Reshaping a nanobody against a cyclic nucleotide-binding domain

The target is a cyclic nucleotide-binding domain-containing protein from an Acidobacteriota bacterium: MQHTITSERLEDRCFRDILLNLVPGLPPAAASSLSCAPELRNYGIGDLIIREGEPSEGIFLLISGIAQTSISKNGLQTKQVSLHQISAPAVLGLAGTMLAQPSTVTISALKAAETAFISRAQFLQVLAQFPQAGLAFSQLIATELAHTYSHLSQLRGSPRMGSASAPAR

The starting binder is a nanobody: QVQLQESGGGLVQPGGSLRLSCAASGDISKFLLAGWYRQSPGKQRELVATIFRSGKTLHVYSVKGRFTISRENAKNAWYLQMNSLKPEDTGVYYCHAQKFLFFQSWGQGTQVTVSS

A model of the two together, with the target as the first chain:
């Protein structure tokens, strides 16, 4: 009997409900289409989920675990600069997938991670079928951008850079 | 930066109840999600429960039916009601908040010990 497992799973397997709550305004039918038979991908500590500079092949729904974003220094994989930690539940790879552009960051598993992968082809097909889904994902990205600008404005208005740091582990 | 403070941890007998509280320094109504993690002895920090902006809640399998996450936007706080506590629920419980993908905050943790 499992009372506690290494990577605690959410109470249900319905990726639809997770998507509906991570993406405000996403139509239920679009969430159903995105979550129908997704490819499950598991990652051990240190494994790469997304590699900087590689084609954006789709989005990942992080179901359990913690991911670490990083960028290479001068394009060298062995010299990584850590940016952010992303805890489940989360959507990874959204911007590059929407723009059909190579990833601007590397995302690796900081803790053992379970994901559901949705291919770019399936993602775009759903957005074509449900235009409100495209709006919802665009608004999520726009909100992230607006918050980033607000954060940057606060840093420029300060006599010194804030000492914001990654959470302690 | 949103600051988070946990309260309500302690020692309790098996079958008992505790209610954890997390107070945030800012407006939580705009957070994408808020939640609770725990770190049991010898294990990594793991998700326990999440409450989304919509009010939808999700709980991990091991606590479903026993724990309930809730939120009070007016007080900038969320809670974890823990009933039917078991020794395996022992650990440090952390509150967690996420406005966006890159903007997460953690509390300092509160100890919960379930022991006879």
């Amino acid at each position: 009997m499992q009372h506690t497992i290494t990577s605690e799973r959410l109470e249900d397997r319905c990726f639809r409900d997770i998507l509906l709550n991570l993406v405000p305004g996403l139509p239920p039918a679009a969430a159903s289409s995105l979550s129908c038979a997704p490819e499950l991908r598991n990652y051990g500590i240190g494994d790469l989920i997304i590699r900087e500079g590689e084609p954006s092949e789709g989005i990942f729904l992080l179901i359990s675990g913690i991911a670490q974003t990083s960028i290479s220094k001068n394009g060298l994989q062995t010299k990584q600069v850590s940016l952010h930690q992303i805890s489940a539940p989360a959507v990874l790879g959204l911007a590059g997938t929407m723009l059909a552009q190579p990833s601007t960051v590397t995302i690796s598993a900081l803790k053992a991670a379970e994901t559901a992968f949705i291919s770019r082809a399936q993602f775009l097909q759903v957005l074509a079928q449900f235009p409100q889904a495209g709006l919802a994902f665009s608004q999520l990205i726009a909100t992230e951008l607006a918050h980033t600008y607000s954060h940057l404005s606060q840093l420029r208005g300060s006599p010194r850079m804030g000492s914001a740091s990654a959470p302690a582990r | 930066q949103v600051q988070l403070q946990e309260s309500g941890g302690g020692l309790v007998q098996p079958g008992g109840s505790l209610r954890l509280s997390c107070a945030a320094s800012g407006d939580i109504s705009k957070f994408l999600l808020a939640g609770w993690y725990r770190q049991s002895p010898g294990k990594q920090r793991e998700l326990v429960a999440t409450i989304f902006r919509s009010g939808k809640t999700l709980h991990v399998y091991s606590v479903k039916g026993r724990f309930t996450i809730s939120r009070e936007n007016a007080k900038n706080a969320w809670y974890l009601q823990m009933n039917s506590l078991k020794p395996e629920d022992t650990g440090v419980y952390y509150c967690h908040a996420q406005k966006f993908l890159f903007f997460q905050s953690w509390g300092q943790g509160t100890q919960v010990t379930v022991s006879s």

Residues are numbered sequentially along each chain, not by an antibody scheme. Every structure here, and every effect on binding, comes from computation rather than experiment.

The site spans helices, strands and loops. In the starting model, the nanobody's CDR2 lies against a target helix carrying D17, N21 and L22, with CDR1 alongside. CDR3 reaches between a second helical stretch, at target E144, H147 and H151, and the strand running from target H84 to S87. The nanobody's framework also takes part, meeting the end of that strand and the target loop from E8 to E11.

Each variant is built on, and compared with, the parent sequence, meaning the best design up to that point.

1. With F100P, predicted binding comes out weaker than for the parent sequence. The binder's F100, in CDR3, rests its ring against target T143, E144 and H147, whereas the variant cannot be placed on the target with confidence. Proline removes the ring and restricts the backbone, and either could unsettle the loop.

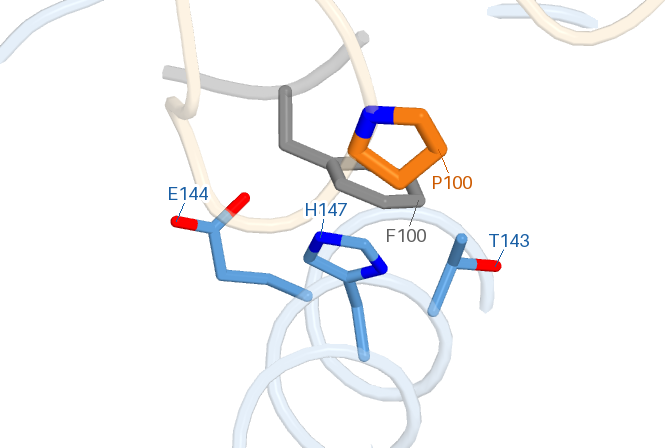
F100P near target T143, E144 and H147, with the variant laid onto the earlier design's pose, the old side chain in gray, the new one in orange and target residues in blue. Each close-up shows one of several predicted models, with close polar atoms joined by dashes; a bond that most other predictions lack is treated as absent in the text.

2. The modelled interaction between the target and the S54H+L58I+L101E variant suffers. In the parent's CDR2, S54 hydrogen-bonds to target N21 and L58 touches target L10 and E11, while in CDR3 the backbone of L101 bonds to target E144. The variant has no reliable pose. A glutamate so near E144 could be repelled, but the three replacements cannot be judged separately.

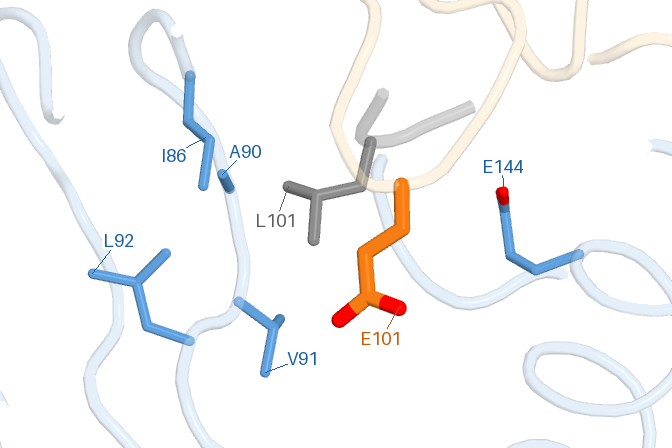
L101E with target I86, A90, V91, L92 and E144.

3. Predicted affinity following F100G decreases relative to the parent sequence. The contacts of the binder's ring with target T143, E144 and H147 give way to an uncertain pose. Glycine loosens a backbone where proline stiffens it, yet both fare poorly, which suggests that this position needs a side chain able to reach the helix.

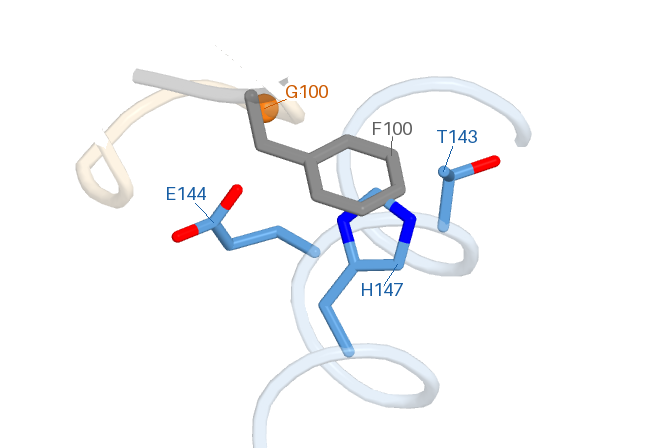
F100G with target T143, E144 and H147.

4. With T50N, the modelled complex seems more loosely bound. The binder's T50, at the start of CDR2, only grazes target P89, and the variant finds no dependable placement. So light a contact does not explain the loss, though threonine, being branched next to the backbone, may support the binder's own strand better than asparagine does.

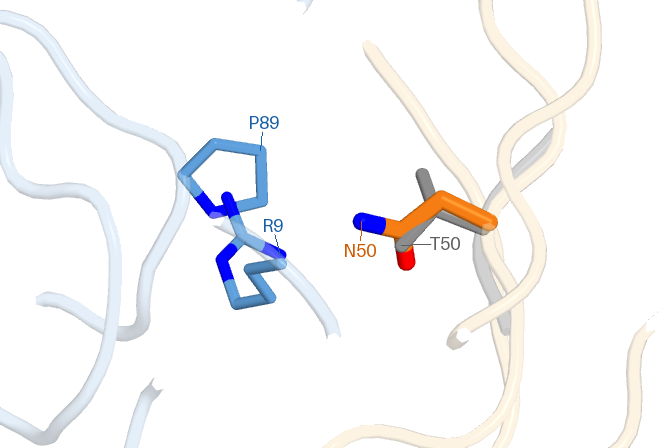
T50N with target R9 and P89.

5. With F52Y, computed binding is weaker than for the parent sequence. The binder's F52, in CDR2, nestles against target N21, L22 and P89, and with tyrosine the pose becomes uncertain. The only addition is a hydroxyl, so this largely nonpolar patch probably lacks either the room or a hydrogen-bonding partner for it.

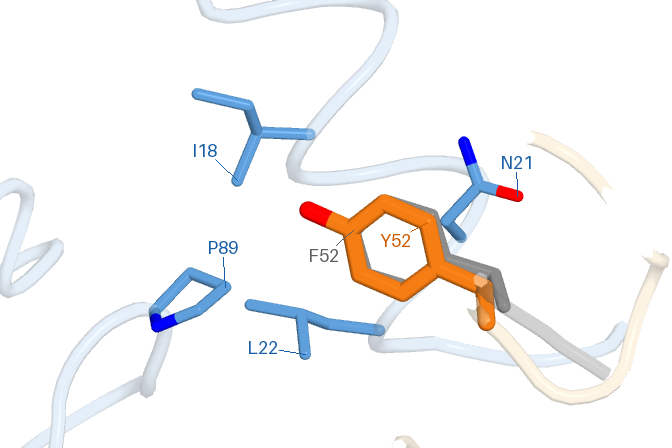
F52Y with target I18, N21, L22 and P89.

6. The predicted interaction suffers in the S54Y+F100I+L101H variant. These replacements affect the binder residues that bond to target N21, cover the helix around target H147 and make a backbone bond to target E144. No trustworthy pose emerges, so there are no new contacts to show which change does the harm.

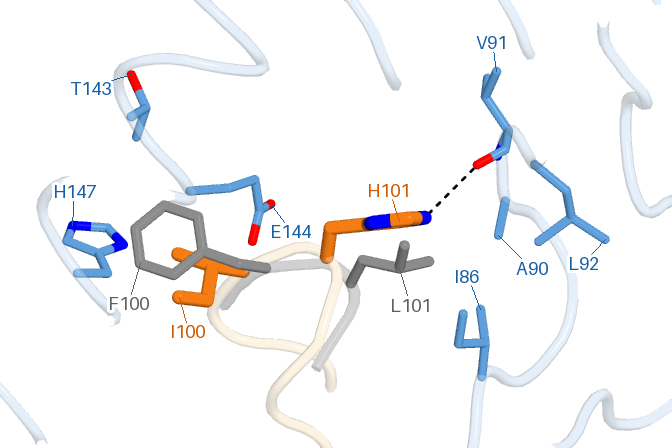
L101H and F100I with target I86, A90, V91, L92, T143, E144 and H147.

7. Following S54P, expected affinity decreases against the parent sequence. The binder's S54 hydrogen-bonds to target N21, and the proline variant fails to settle convincingly on the target. Proline has no hydroxyl to make that bond and may also distort the CDR2 turn.

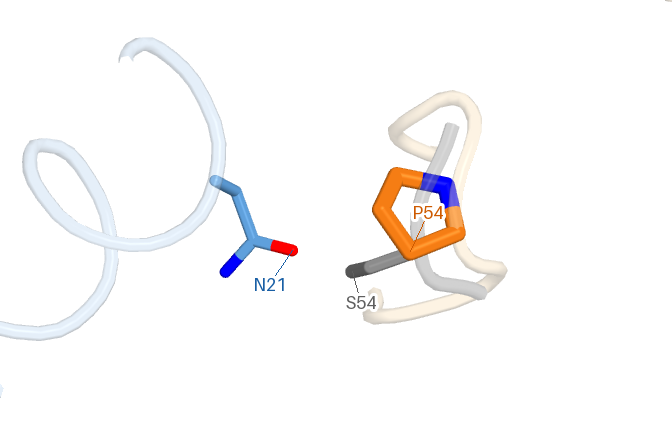
S54P with target N21.

8. With L32Q, the modelled complex seems more tightly bound. In CDR1, the binder's L32 leans on target L22, whereas glutamine only brushes L22, L140 and E144. Elsewhere, binder L58 gains a contact with target I18. Since the new side chain does so little directly, the gain may come from a small adjustment in how the loops sit. L32Q is carried forward.

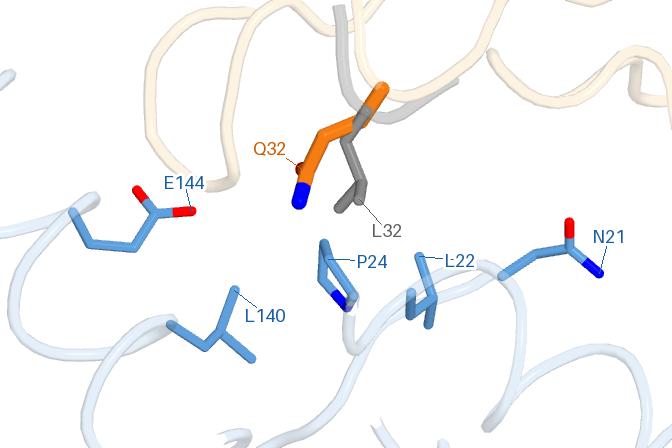
L32Q with target N21, L22, P24, L140 and E144.

9. With F100D, predicted binding comes out far weaker than for the new parent sequence. The binder's F100 lies against target E144 and H147, and the aspartate variant has no credible pose. Giving up a broad ring while bringing a negative charge near E144 is a plausible cause.

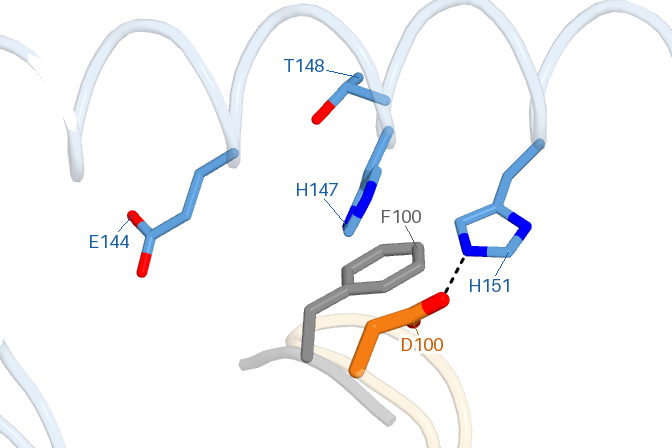
F100D with target E144, H147, T148 and H151.

10. The computed interaction between the target and the S54P+F100M+F103L variant suffers badly. The parent's S54 bonds to target N21, its F100 meets E144 and H147, and its F103, also in CDR3, meets H151. The variant's placement is unresolved. S54P was already unfavorable alone, so this says little about whether methionine or leucine can stand in for the rings.

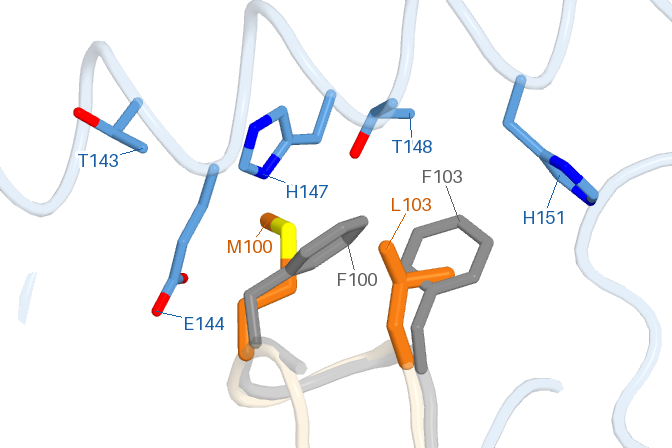
F100M and F103L with target T143, E144, H147, T148 and H151.

11. Predicted affinity following Q98R increases over that of the parent sequence. The binder's Q98, in CDR3, hardly reaches target S87, but arginine hydrogen-bonds to the backbone of both S87 and P89. Its length and its hydrogen-bond donors seem well suited to backbone carbonyls there. The gain comes even though binder F100 loses contact with target E144 and binder Q104 loses a bond to the S87 backbone. Q98R joins L32Q in the parent sequence.

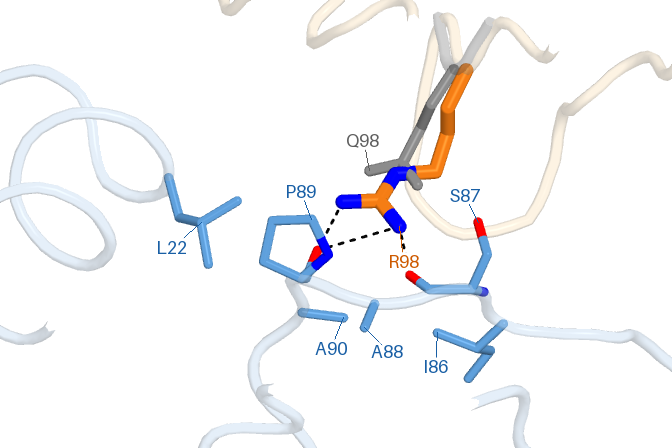
Q98R with target L22, I86, S87, A88, P89 and A90.

12. With F100D on this updated parent, the modelled complex seems more loosely bound. This time there is a pose to inspect: the binder's aspartate keeps the ring's contact with target H147 and adds a hydrogen bond to it. Binder Q32 settles against target L22, but binder F102 loses target I86. The penalty is milder than in variant 9, perhaps because R98 now anchors the loop or offsets the added charge.

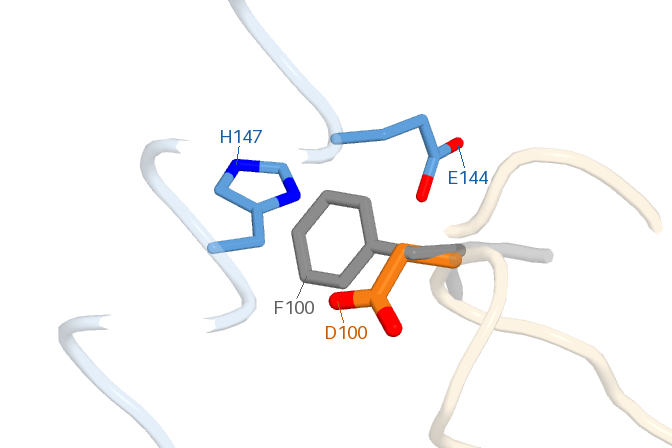
F100D with target E144 and H147.

13. With K56D+F100D+L101Q, predicted binding comes out about equal to that of the parent sequence. In CDR2, the binder's K56 forms a salt bridge with target D17 and touches N21; aspartate gives up the bridge and hydrogen-bonds to N21 instead. Binder D100 again bonds to target H147. Binder Q101 still touches target E144, but lacks leucine's backbone bond to it and its contact with I86.

The pose shifts, with binder Q32 meeting target L22 and binder F102 leaving I86. Because F100D alone is unfavorable, one or both of its companions apparently compensate. The parent sequence stays as it is.

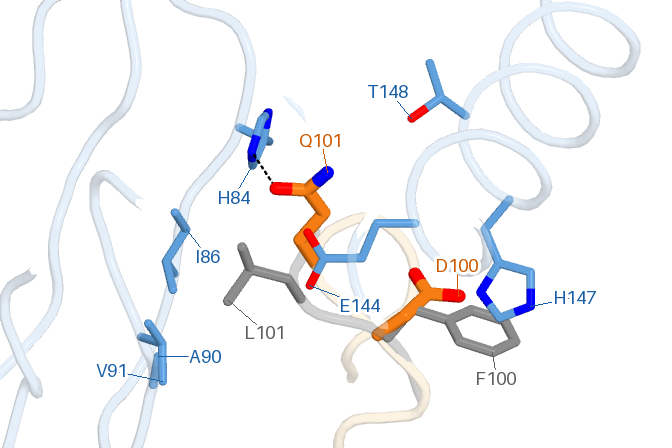
L101Q and F100D with target H84, I86, A90, V91, E144, H147 and T148.

14. The modelled interaction between the target and the S54T variant is essentially unaffected. Threonine preserves the binder's hydrogen bond to target N21, which fits the idea that a small hydroxyl side chain suits this position. Binder L58, H59 and V60 pick up contacts with target L10, E11 and R9, respectively, without a clear net benefit. The parent keeps S54.

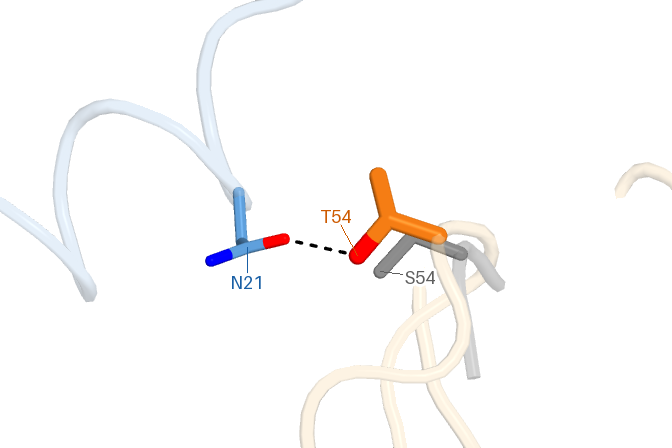
S54T with target N21.

15. Following Q32V+F100N+Q104T, predicted affinity increases greatly over that of the parent sequence. The binder's V32, like the glutamine before it, only skims target L22. Binder N100 keeps the contact with target H147 and adds a hydrogen bond, as aspartate does, but brings no negative charge near E144.

The largest change in contacts is at binder position 104, in CDR3. Glutamine there bonds to target S87, while threonine keeps that bond, sits against S87 and bonds to the backbone of Q85 and S87. Its own backbone also pairs with that of Q85, as neighboring strands do in a sheet. In the framework, binder Y37 gains a bond to the target G65 backbone and contacts with I66 and S87. A shorter side chain may let the binder draw closer to the strand, though this variant cannot apportion the credit. All three replacements are carried forward.

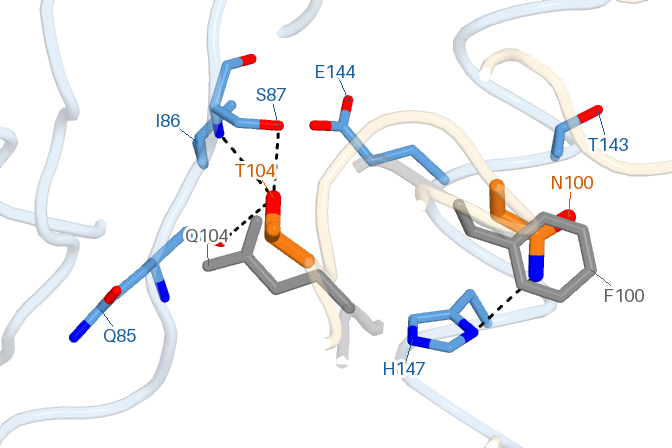
Q104T and F100N with target Q85, I86, S87, T143, E144 and H147.

16. With V32Q, the modelled complex seems far more loosely bound. Glutamine makes fuller contact with target L22 than the binder's valine does, but the pose shifts: binder Y37 loses target I66, F52 loses I18 and V60 loses E8. This reversal isolates position 32 and shows that valine matters in this parent. Its value probably lies in letting the rest of the interface seat well, since it touches so little itself.

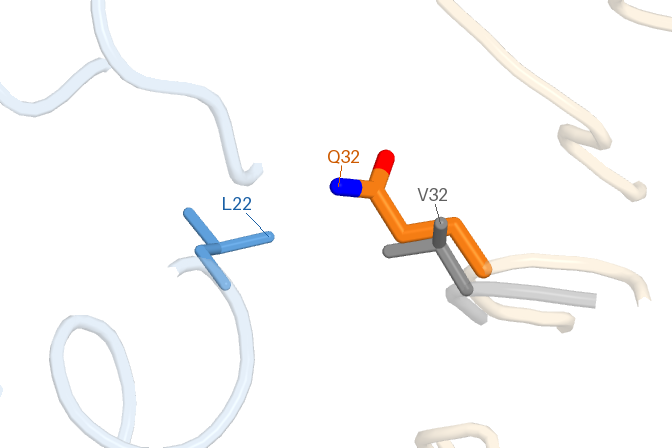
V32Q with target L22.

17. With V32Q+N100D+L101Q, computed binding comes out about equal to that of the parent sequence. Where valine makes only glancing contact, binder Q32 now rests on target L22 and hydrogen-bonds to its backbone. Binder D100 retains asparagine's bond to target H147 and also touches E144, despite their like charges. Binder Q101 meets target L140 just as leucine does, and binder V60 loses target E8.

The large penalty of V32Q alone disappears, so the effect of glutamine at 32 evidently depends on CDR3. As in variant 13, D100 and Q101 are tolerated together, but none of these replacements is kept.

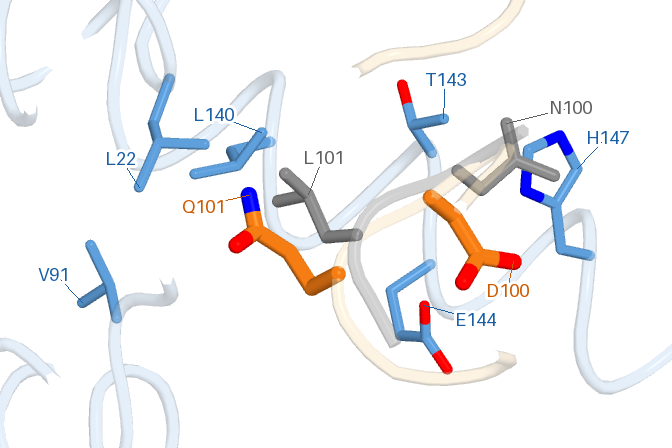
L101Q and N100D with target L22, V91, L140, T143, E144 and H147.

The best design overall is variant 15, which differs from the start by L32V+Q98R+F100N+Q104T. It has a confidently modelled interface and is predicted to bind far more strongly than the starting nanobody.

Its sequence is: QVQLQESGGGLVQPGGSLRLSCAASGDISKFVLAGWYRQSPGKQRELVATIFRSGKTLHVYSVKGRFTISRENAKNAWYLQMNSLKPEDTGVYYCHARKNLFFTSWGQGTQVTVSS

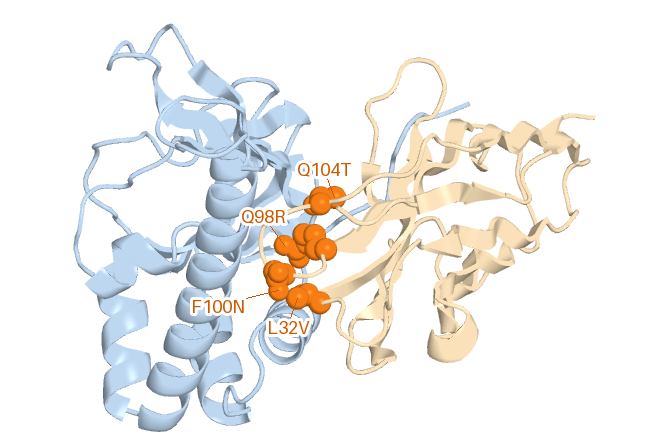
The final complex, with the target in pale blue, the binder in pale orange and the side chains that differ from the start as orange spheres.

What the predictions favor on this target is, above all, a close fit to the strand and loop from H84 to A90, where backbone groups are available for hydrogen bonding. Arginine at binder position 98 helps as a single replacement, and in the final model it bonds to the target P89 backbone. Threonine at 104 lies along target Q85 and S87, although it was only tested alongside other changes. Binder Y37, H96 and W106 also gather around S87, while F102 and F103 meet target I86, E144, H84 and H151.

At the target's D17 to L22 helix, the predictions favor phenylalanine at binder position 52 and serine or threonine at 54, bonding to N21. The salt bridge from binder K56 to D17 remains, though one combination does as well without it. At target H147, the best design offers a neutral hydrogen-bonding asparagine from position 100. Compact valine is the safer choice at 32, where glutamine works in only some settings.

The replacements to avoid, by these predictions, are asparagine at binder position 50, tyrosine at 52, proline at 54, and proline or glycine at 100. Aspartate in place of F100 is also unfavorable on its own, and position 100 accepts it without loss only in combinations that include Q101. Because the same replacement can behave so differently from one parent to the next, each is best judged by its effect on the whole modelled interface.